# Designing a minibinder for a HigA family antidote protein

The target is a HigA family addiction module antidote protein from an unclassified Methylobacterium.

Target sequence: MSGDPLLSGLAPMHPGEWLREMILPAIGLAKAEIARRLGVSRQTLYDLIAERQPVTPAMALRLGKLFGNEAEFWLDLQQAYDLRLLEAQMAEELAGIVTLKAA

Starting binder sequence: MSSREEFRRIQRRYRYLKAAKEFIKNISKRPGGKPSPEEKKEIRKFLKYAEYVVEREENKDSSPFVKILFKRLKELFKKLRDELKRILKKA

The two are predicted to dock like this:
Amino acid sequence: MSGDPLLSGLAPMHPGEWLREMILPAIGLAKAEIARRLGVSRQTLYDLIAERQPVTPAMALRLGKLFGNEAEFWLDLQQAYDLRLLEAQMAEELAGIVTLKAA
Amino acid sequence: MSSREEFRRIQRRYRYLKAAKEFIKNISKRPGGKPSPEEKKEIRKFLKYAEYVVEREENKDSSPFVKILFKRLKELFKKLRDELKRILKKA
């Protein structure tokens, strides 16, 4: 399974997609209840699920506590998403930065 | 296997599912919606992968969160498997 070209070329996955497509359907709790358990507003949760807002370190800690996983899981997803998106957006800017040569 | 490794494995499975669904979607966009011989070969690969996830991949001893994700993942792959079989039968 590793090394499949389809897997290597997949678009990055926003942490909100995990919540929307994997977690929420599996646990069956209303979004309002999940927001309450996280200690955040419903709008905050809705924005994350809609991928309008990133997972912050504070949110990663809340999500990790609620679901019993590491906060780093959520931050790693966000970082991978941000890097893939920014690499595309910043291609011209990055091309203008010359890698330092060894002396 | 650590919890981090389990989450990442489930994430990779989910990404593969999405790639397979996109592949199928592109076939259905065409008039008639039938796969070519090359596309049938790829569909059989997806089907093998889906069968592995559904039938052979074990639910590792993990947190309740990982178990919930794994259960959901299997549900999605069962749907993919059924859709792939339908496409092959129709072709």

All structures and outcomes here are computational predictions, not laboratory measurements.

## Design 1: I68K

Q: Does the binder mutation I68K outperform the starting sequence?

A: Yes, predicted binding improves. On helix 3, lysine rests against target A26 just as isoleucine does, so the contacts leave the gain unexplained. This design becomes the parent sequence, the base for further mutations until something outperforms it.

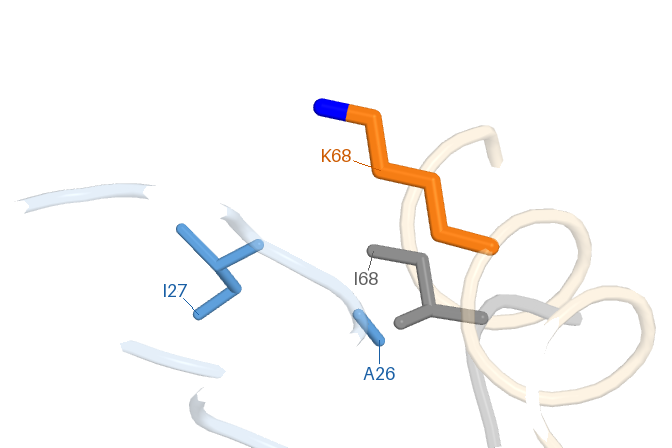
I68K near target A26 and I27, with the old side chain gray, the new one orange and target residues blue. Throughout, dashed lines are the polar contacts of just the one model drawn; some don't hold up in repeat predictions, and the text doesn't count them.

## Design 2: E22M

Q: Before E22M goes on an order sheet, is it expected to hurt binding?

A: No, it is predicted to be essentially neutral and is not kept. The helix 1 glutamate has no lasting target contact, and methionine only grazes target L10.

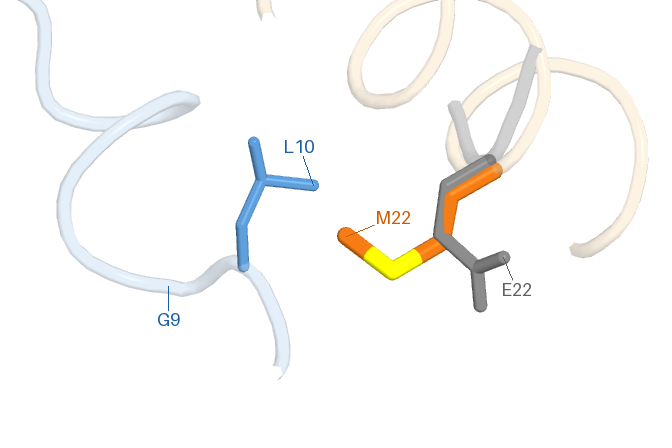
E22M near target G9 and L10.

## Design 3: L69Y and R72E

Q: Do L69Y and R72E damage binding?

A: They do; predicted binding suffers badly, and both are discarded. Tyrosine gives up leucine's contact with target M22, although it reaches target A26 and I27 and hydrogen-bonds to the backbone of F67. Glutamate loses arginine's hydrogen bond to the backbone of target E21. Added bulk or a negative charge near that acidic residue could be responsible.

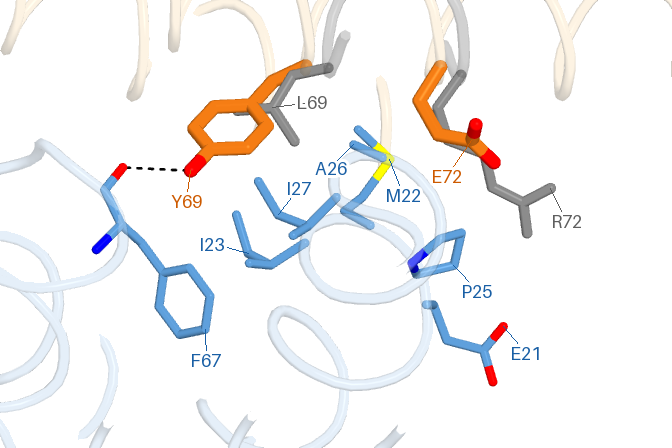
L69Y and R72E among target E21, M22, I23, A26 and F67.

## Design 4: R8E and F46L

Q: How does binding shift, if at all, with R8E and F46L?

A: Predicted binding does not shift, so the parent sequence stays. R8E removes salt bridges to target E70 and D76, suggesting that they are dispensable here. On helix 2, leucine preserves phenylalanine's contact with target L6.

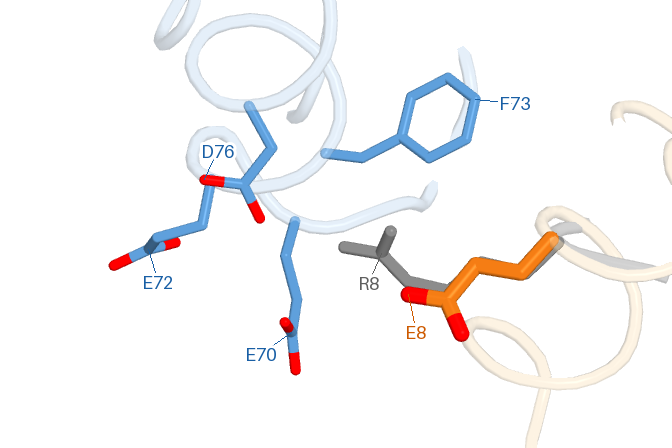
R8E near target E70, F73 and D76.

## Design 5: F23K

Q: Is it fair to say that F23K beats the parent sequence?

A: No, predicted binding is on par, and the mutation is dropped. Lysine loses the ring's contact with target L6, while binder A19 gains one with target L10, possibly compensating.

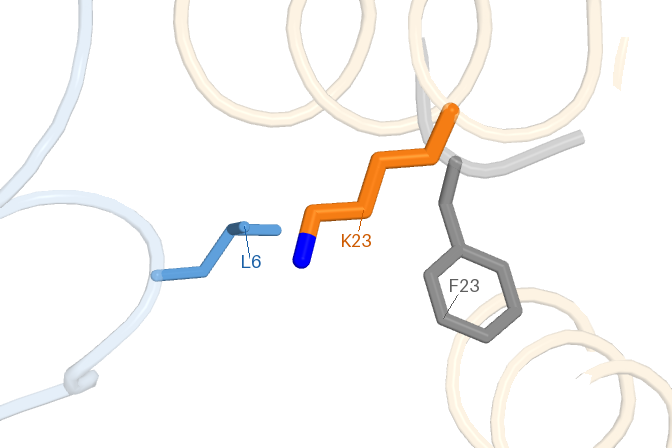
F23K near target L6.

## Design 6: L76W

Q: Would choosing L76W hurt binding?

A: Yes, modelled binding suffers, so leucine stays. Tryptophan presses against target M22, which leucine only brushes, but binder Y14 loses its own contact with that methionine. The large ring may disrupt neighboring packing.

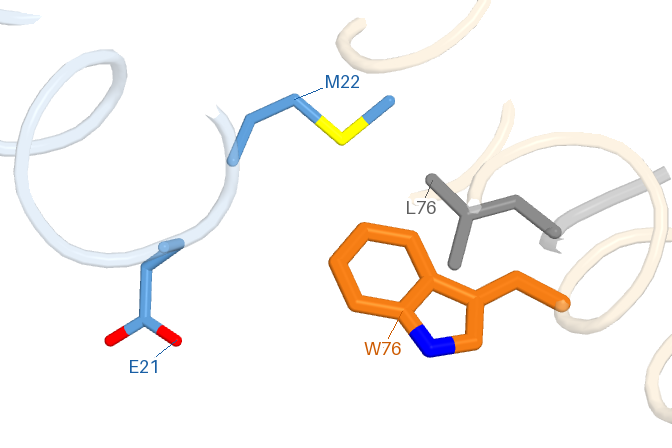
L76W near target E21 and M22.

## Design 7: R4G and F7Y

Q: Is binding damaged by R4G with F7Y?

A: It is not; predicted binding is stable, and neither is kept. Glycine removes a salt bridge to target E70, and binder R8 loses its bridge there too. Tyrosine maintains phenylalanine's packing against target N69 and F73. Charge pairing with target E70 again appears optional.

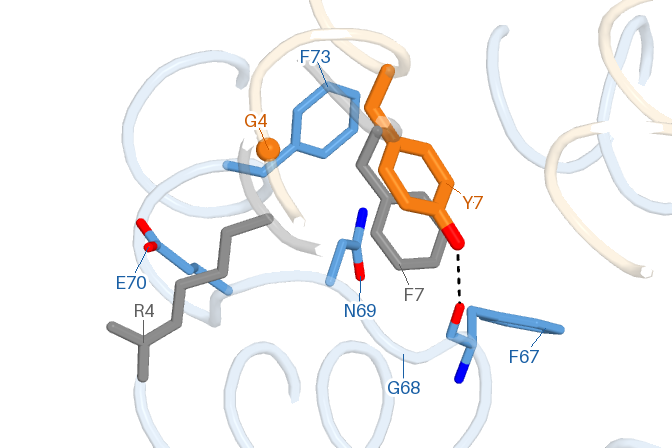
R4G and F7Y near target N69, E70 and F73.

## Design 8: I10F

Q: Which way, if any, does I10F move binding?

A: Predicted binding does not move, and isoleucine stays. Both hydrophobic side chains lie against target W18, and an aromatic ring brings no apparent advantage.

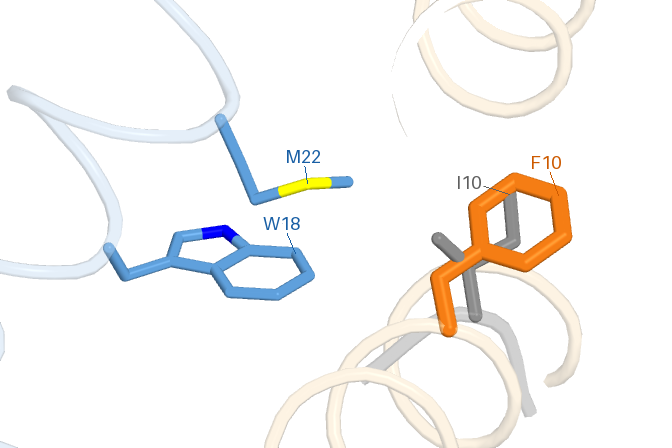
I10F near target W18 and M22.

## Design 9: L73M

Q: Does L73M outperform the parent sequence?

A: No, the two are predicted to bind comparably, so leucine remains. Flexible methionine touches target M22 more lightly than leucine does, with no evident cost.

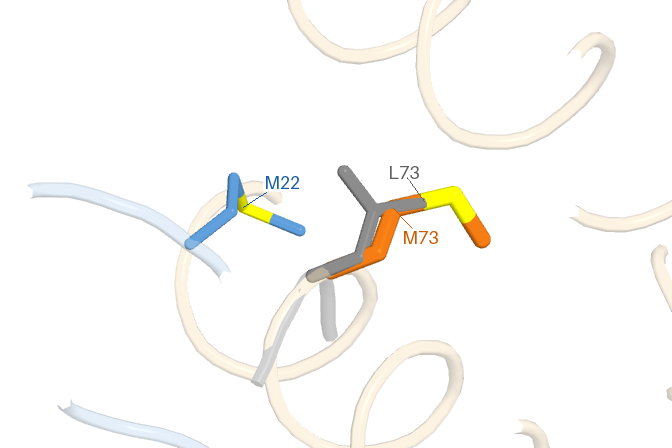
L73M beside target M22.

## Design 10: R15I and A19V

Q: Before ordering R15I with A19V, should we expect weaker binding?

A: No, the pair is predicted to be neutral and is left behind. Isoleucine removes a positive charge near target R84, which might ease repulsion, but only skims target M13. Valine, like alanine, makes glancing contact with target L7 and L10, while binder F46 loses touch with target L6.

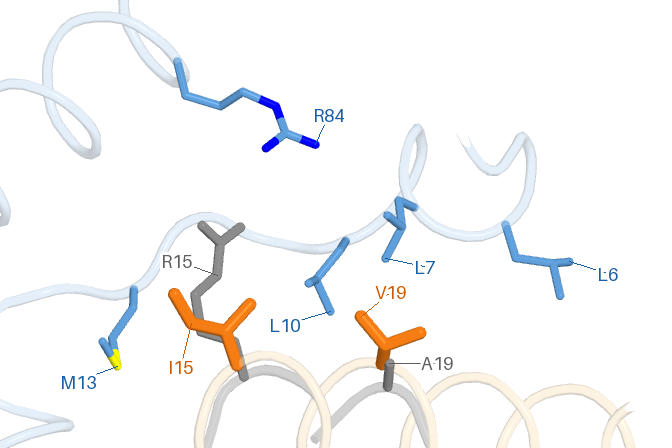
R15I and A19V near target L7, L10, M13 and R84.

## Design 11: R8A and K68E

Q: Do R8A and K68E impair binding?

A: They do; predicted binding falls, and neither is retained. Alanine loses the salt bridges to target E70 and D76, and glutamate scarcely reaches target A26. Design 4 tolerates losing those bridges, hinting that an acid suits binder position 68 poorly, but neither mutation is tested alone.

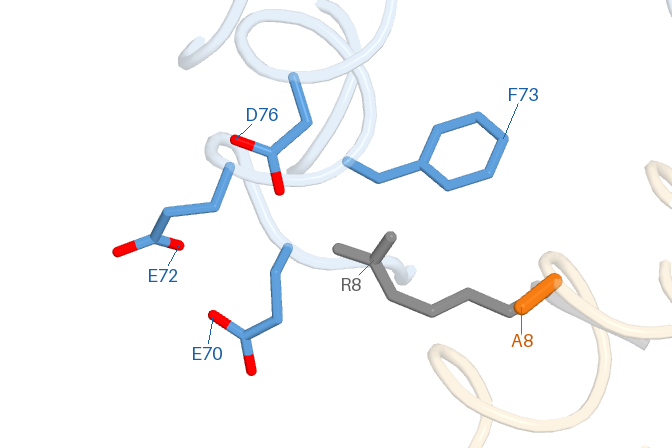
R8A near target E70, F73 and D76.

## Design 12: F65L

Q: How does binding respond to F65L?

A: Predicted binding shifts upward, and F65L joins the parent sequence. Phenylalanine contacts target I23, I27 and F67, whereas leucine keeps only F67. The smaller side chain may fit this hydrophobic patch more comfortably, though the contacts alone do not explain the gain.

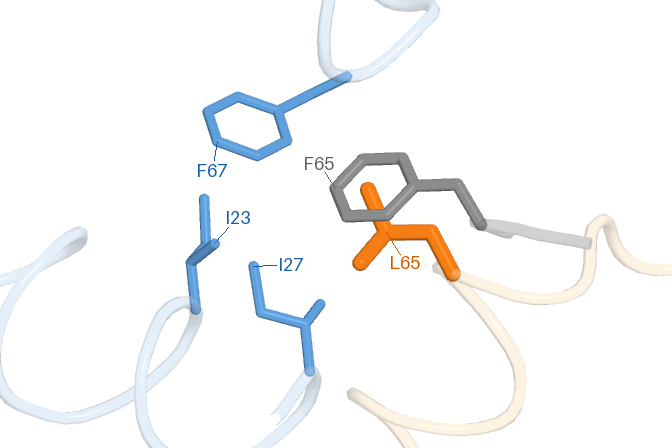
F65L near target I23, I27 and F67.

## Design 13: F7E and Q11L

Q: Do F7E and Q11L together outperform the parent sequence?

A: Yes, predicted binding is stronger, and both are carried forward. Glutamate loses the ring's packing on target W18 but stays against N69 and F73, adding a hydrogen bond to N69. Leucine keeps glutamine's contacts with target W18, F73 and L77 and adds M13. Binder Y14 and L65 also extend their contacts.

A hydrogen-bond acceptor beside asparagine and a nonpolar side chain in a hydrophobic patch both make chemical sense, but their contributions cannot be separated here.

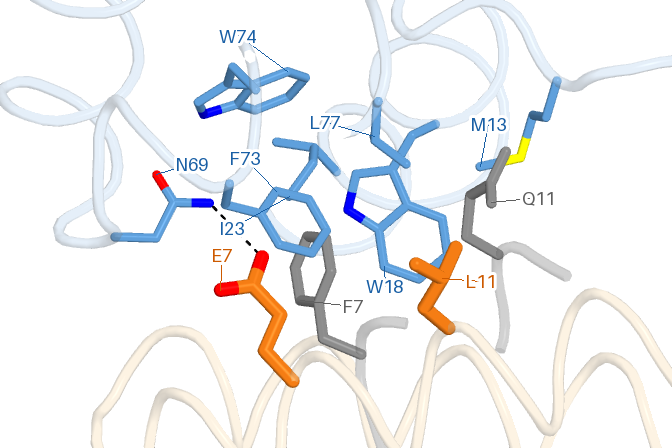
F7E and Q11L among target M13, W18, N69, F73 and L77.

## Design 14: R4K

Q: Would putting R4K on the order sheet cost any binding?

A: No, it is neutral in the prediction, and arginine stays. Lysine preserves the positive charge, along with the packing and salt bridge to target E70.

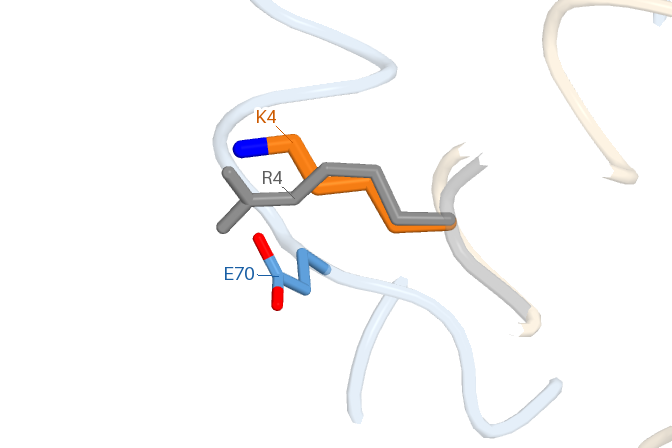
R4K beside target E70.

## Design 15: E22Q

Q: Does E22Q damage binding?

A: It does not; computed binding holds steady, and the parent sequence is unchanged. Neither side chain engages the target consistently. A hydrogen bond appears between binder E7 and target W18 without evident benefit.

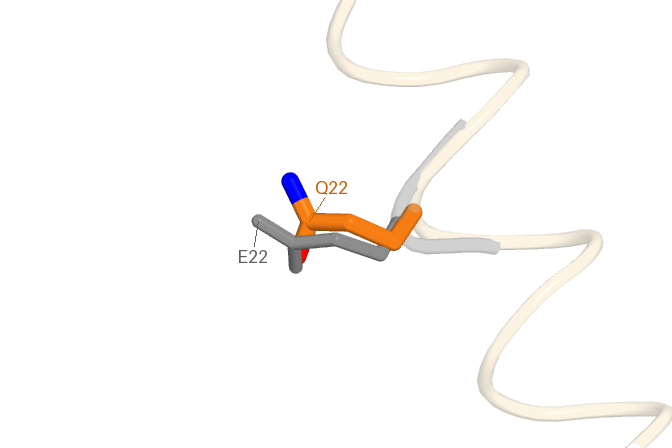
E22Q, with no target residue close enough to show.

## Design 16: L65E and R72H

Q: How does binding shift, if at all, with L65E and R72H?

A: Predicted binding shifts downward, so both are dropped. Leucine nestles against target I23, F67 and N69, whereas glutamate merely brushes F67. Histidine keeps arginine's hydrogen bond to the backbone of target E21 and its packing on M22 and P25. Charge in a hydrophobic patch is a plausible cause, though histidine may also contribute.

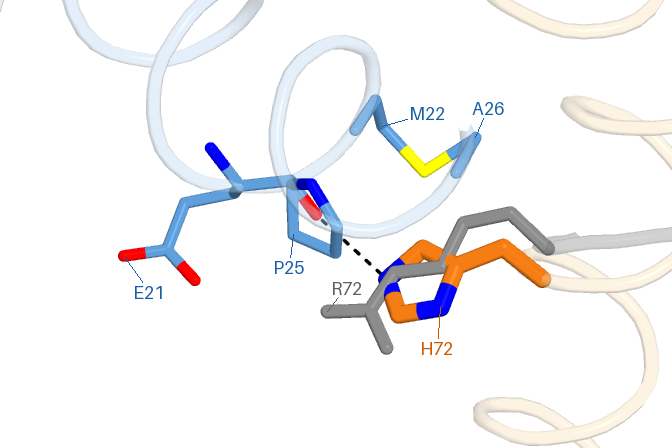
R72H near target E21, M22, P25 and A26.

## Design 17: Y14I and L69F

Q: Can Y14I with L69F be said to beat the parent sequence?

A: No, predicted binding is far weaker, and neither is kept. Isoleucine loses tyrosine's hydrogen bond to target E17 and its packing against E17 and E21. Phenylalanine retains target I23 but loses M22. Binder R8 and L11 also lose contacts, so either mutation may disturb the wider fit.

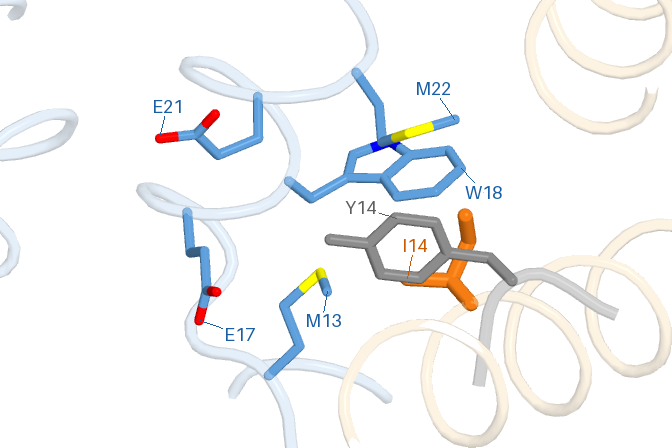
Y14I among target M13, E17, W18, E21 and M22.

## Design 18: R12L

Q: If we order R12L, should we expect binding to suffer?

A: No, the prediction is essentially neutral, so arginine stays. Neither residue holds a contact with the target. New interactions elsewhere, including a salt bridge from binder R4 to target D76, bring no clear gain.

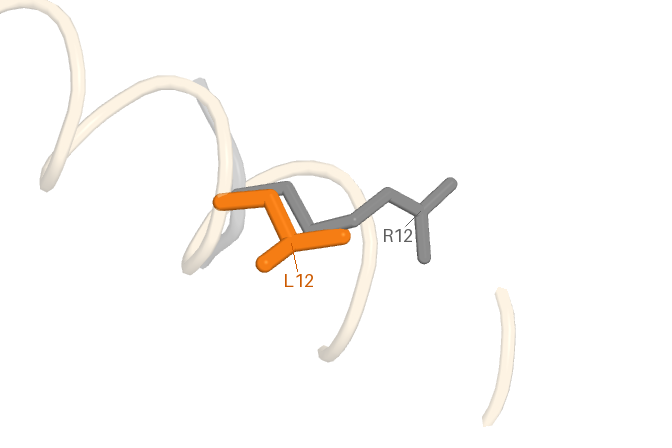
R12L, with no target residue near enough to draw.

## What the target wants from a binder

The best overall is design 13, carrying F7E, Q11L, F65L and I68K. It is predicted to bind far better than the starting sequence.

Final binder sequence: MSSREEERRILRRYRYLKAAKEFIKNISKRPGGKPSPEEKKEIRKFLKYAEYVVEREENKDSSPLVKKLFKRLKELFKKLRDELKRILKKA

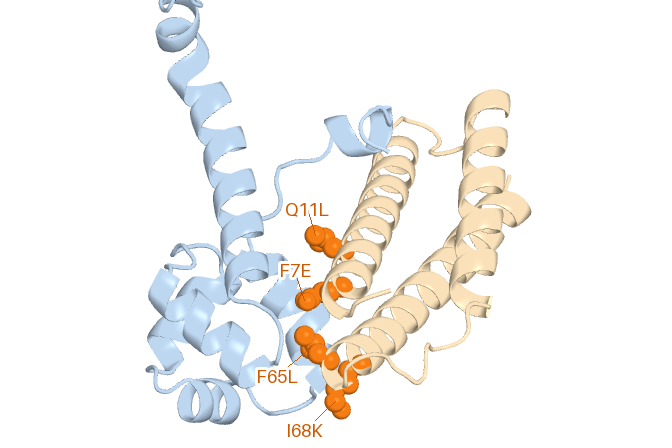
The final complex, with the target pale blue, the binder pale orange and side chains that differ from the start as orange spheres.

The predictions favor an interface carried by binder helices 1 and 3. On helix 1, they favor pairing E7, which hydrogen-bonds to target N69, with nonpolar L11 against target M13, W18, F73 and L77. Binder Y14 appears worth preserving for its broad packing and its hydrogen bond to target E17.

On helix 3, they favor leucine over phenylalanine at position 65, beside target F67, and lysine over isoleucine at 68, beside target A26. The best design also retains compact, hydrophobic L69 against target M22 and I23, and R72 as a hydrogen-bond donor to the backbone of target E21.

The salt bridges from binder positions 4 and 8 seem less important, and the mutations tried at 10, 12, 15, 19, 22, 23, 46 and 73 leave predicted binding about the same. The predictions argue against tryptophan at 76. With less certainty, because these mutations come in pairs, they also argue against aromatic rings at 69, isoleucine at 14, and acidic side chains at 65, 68 or 72.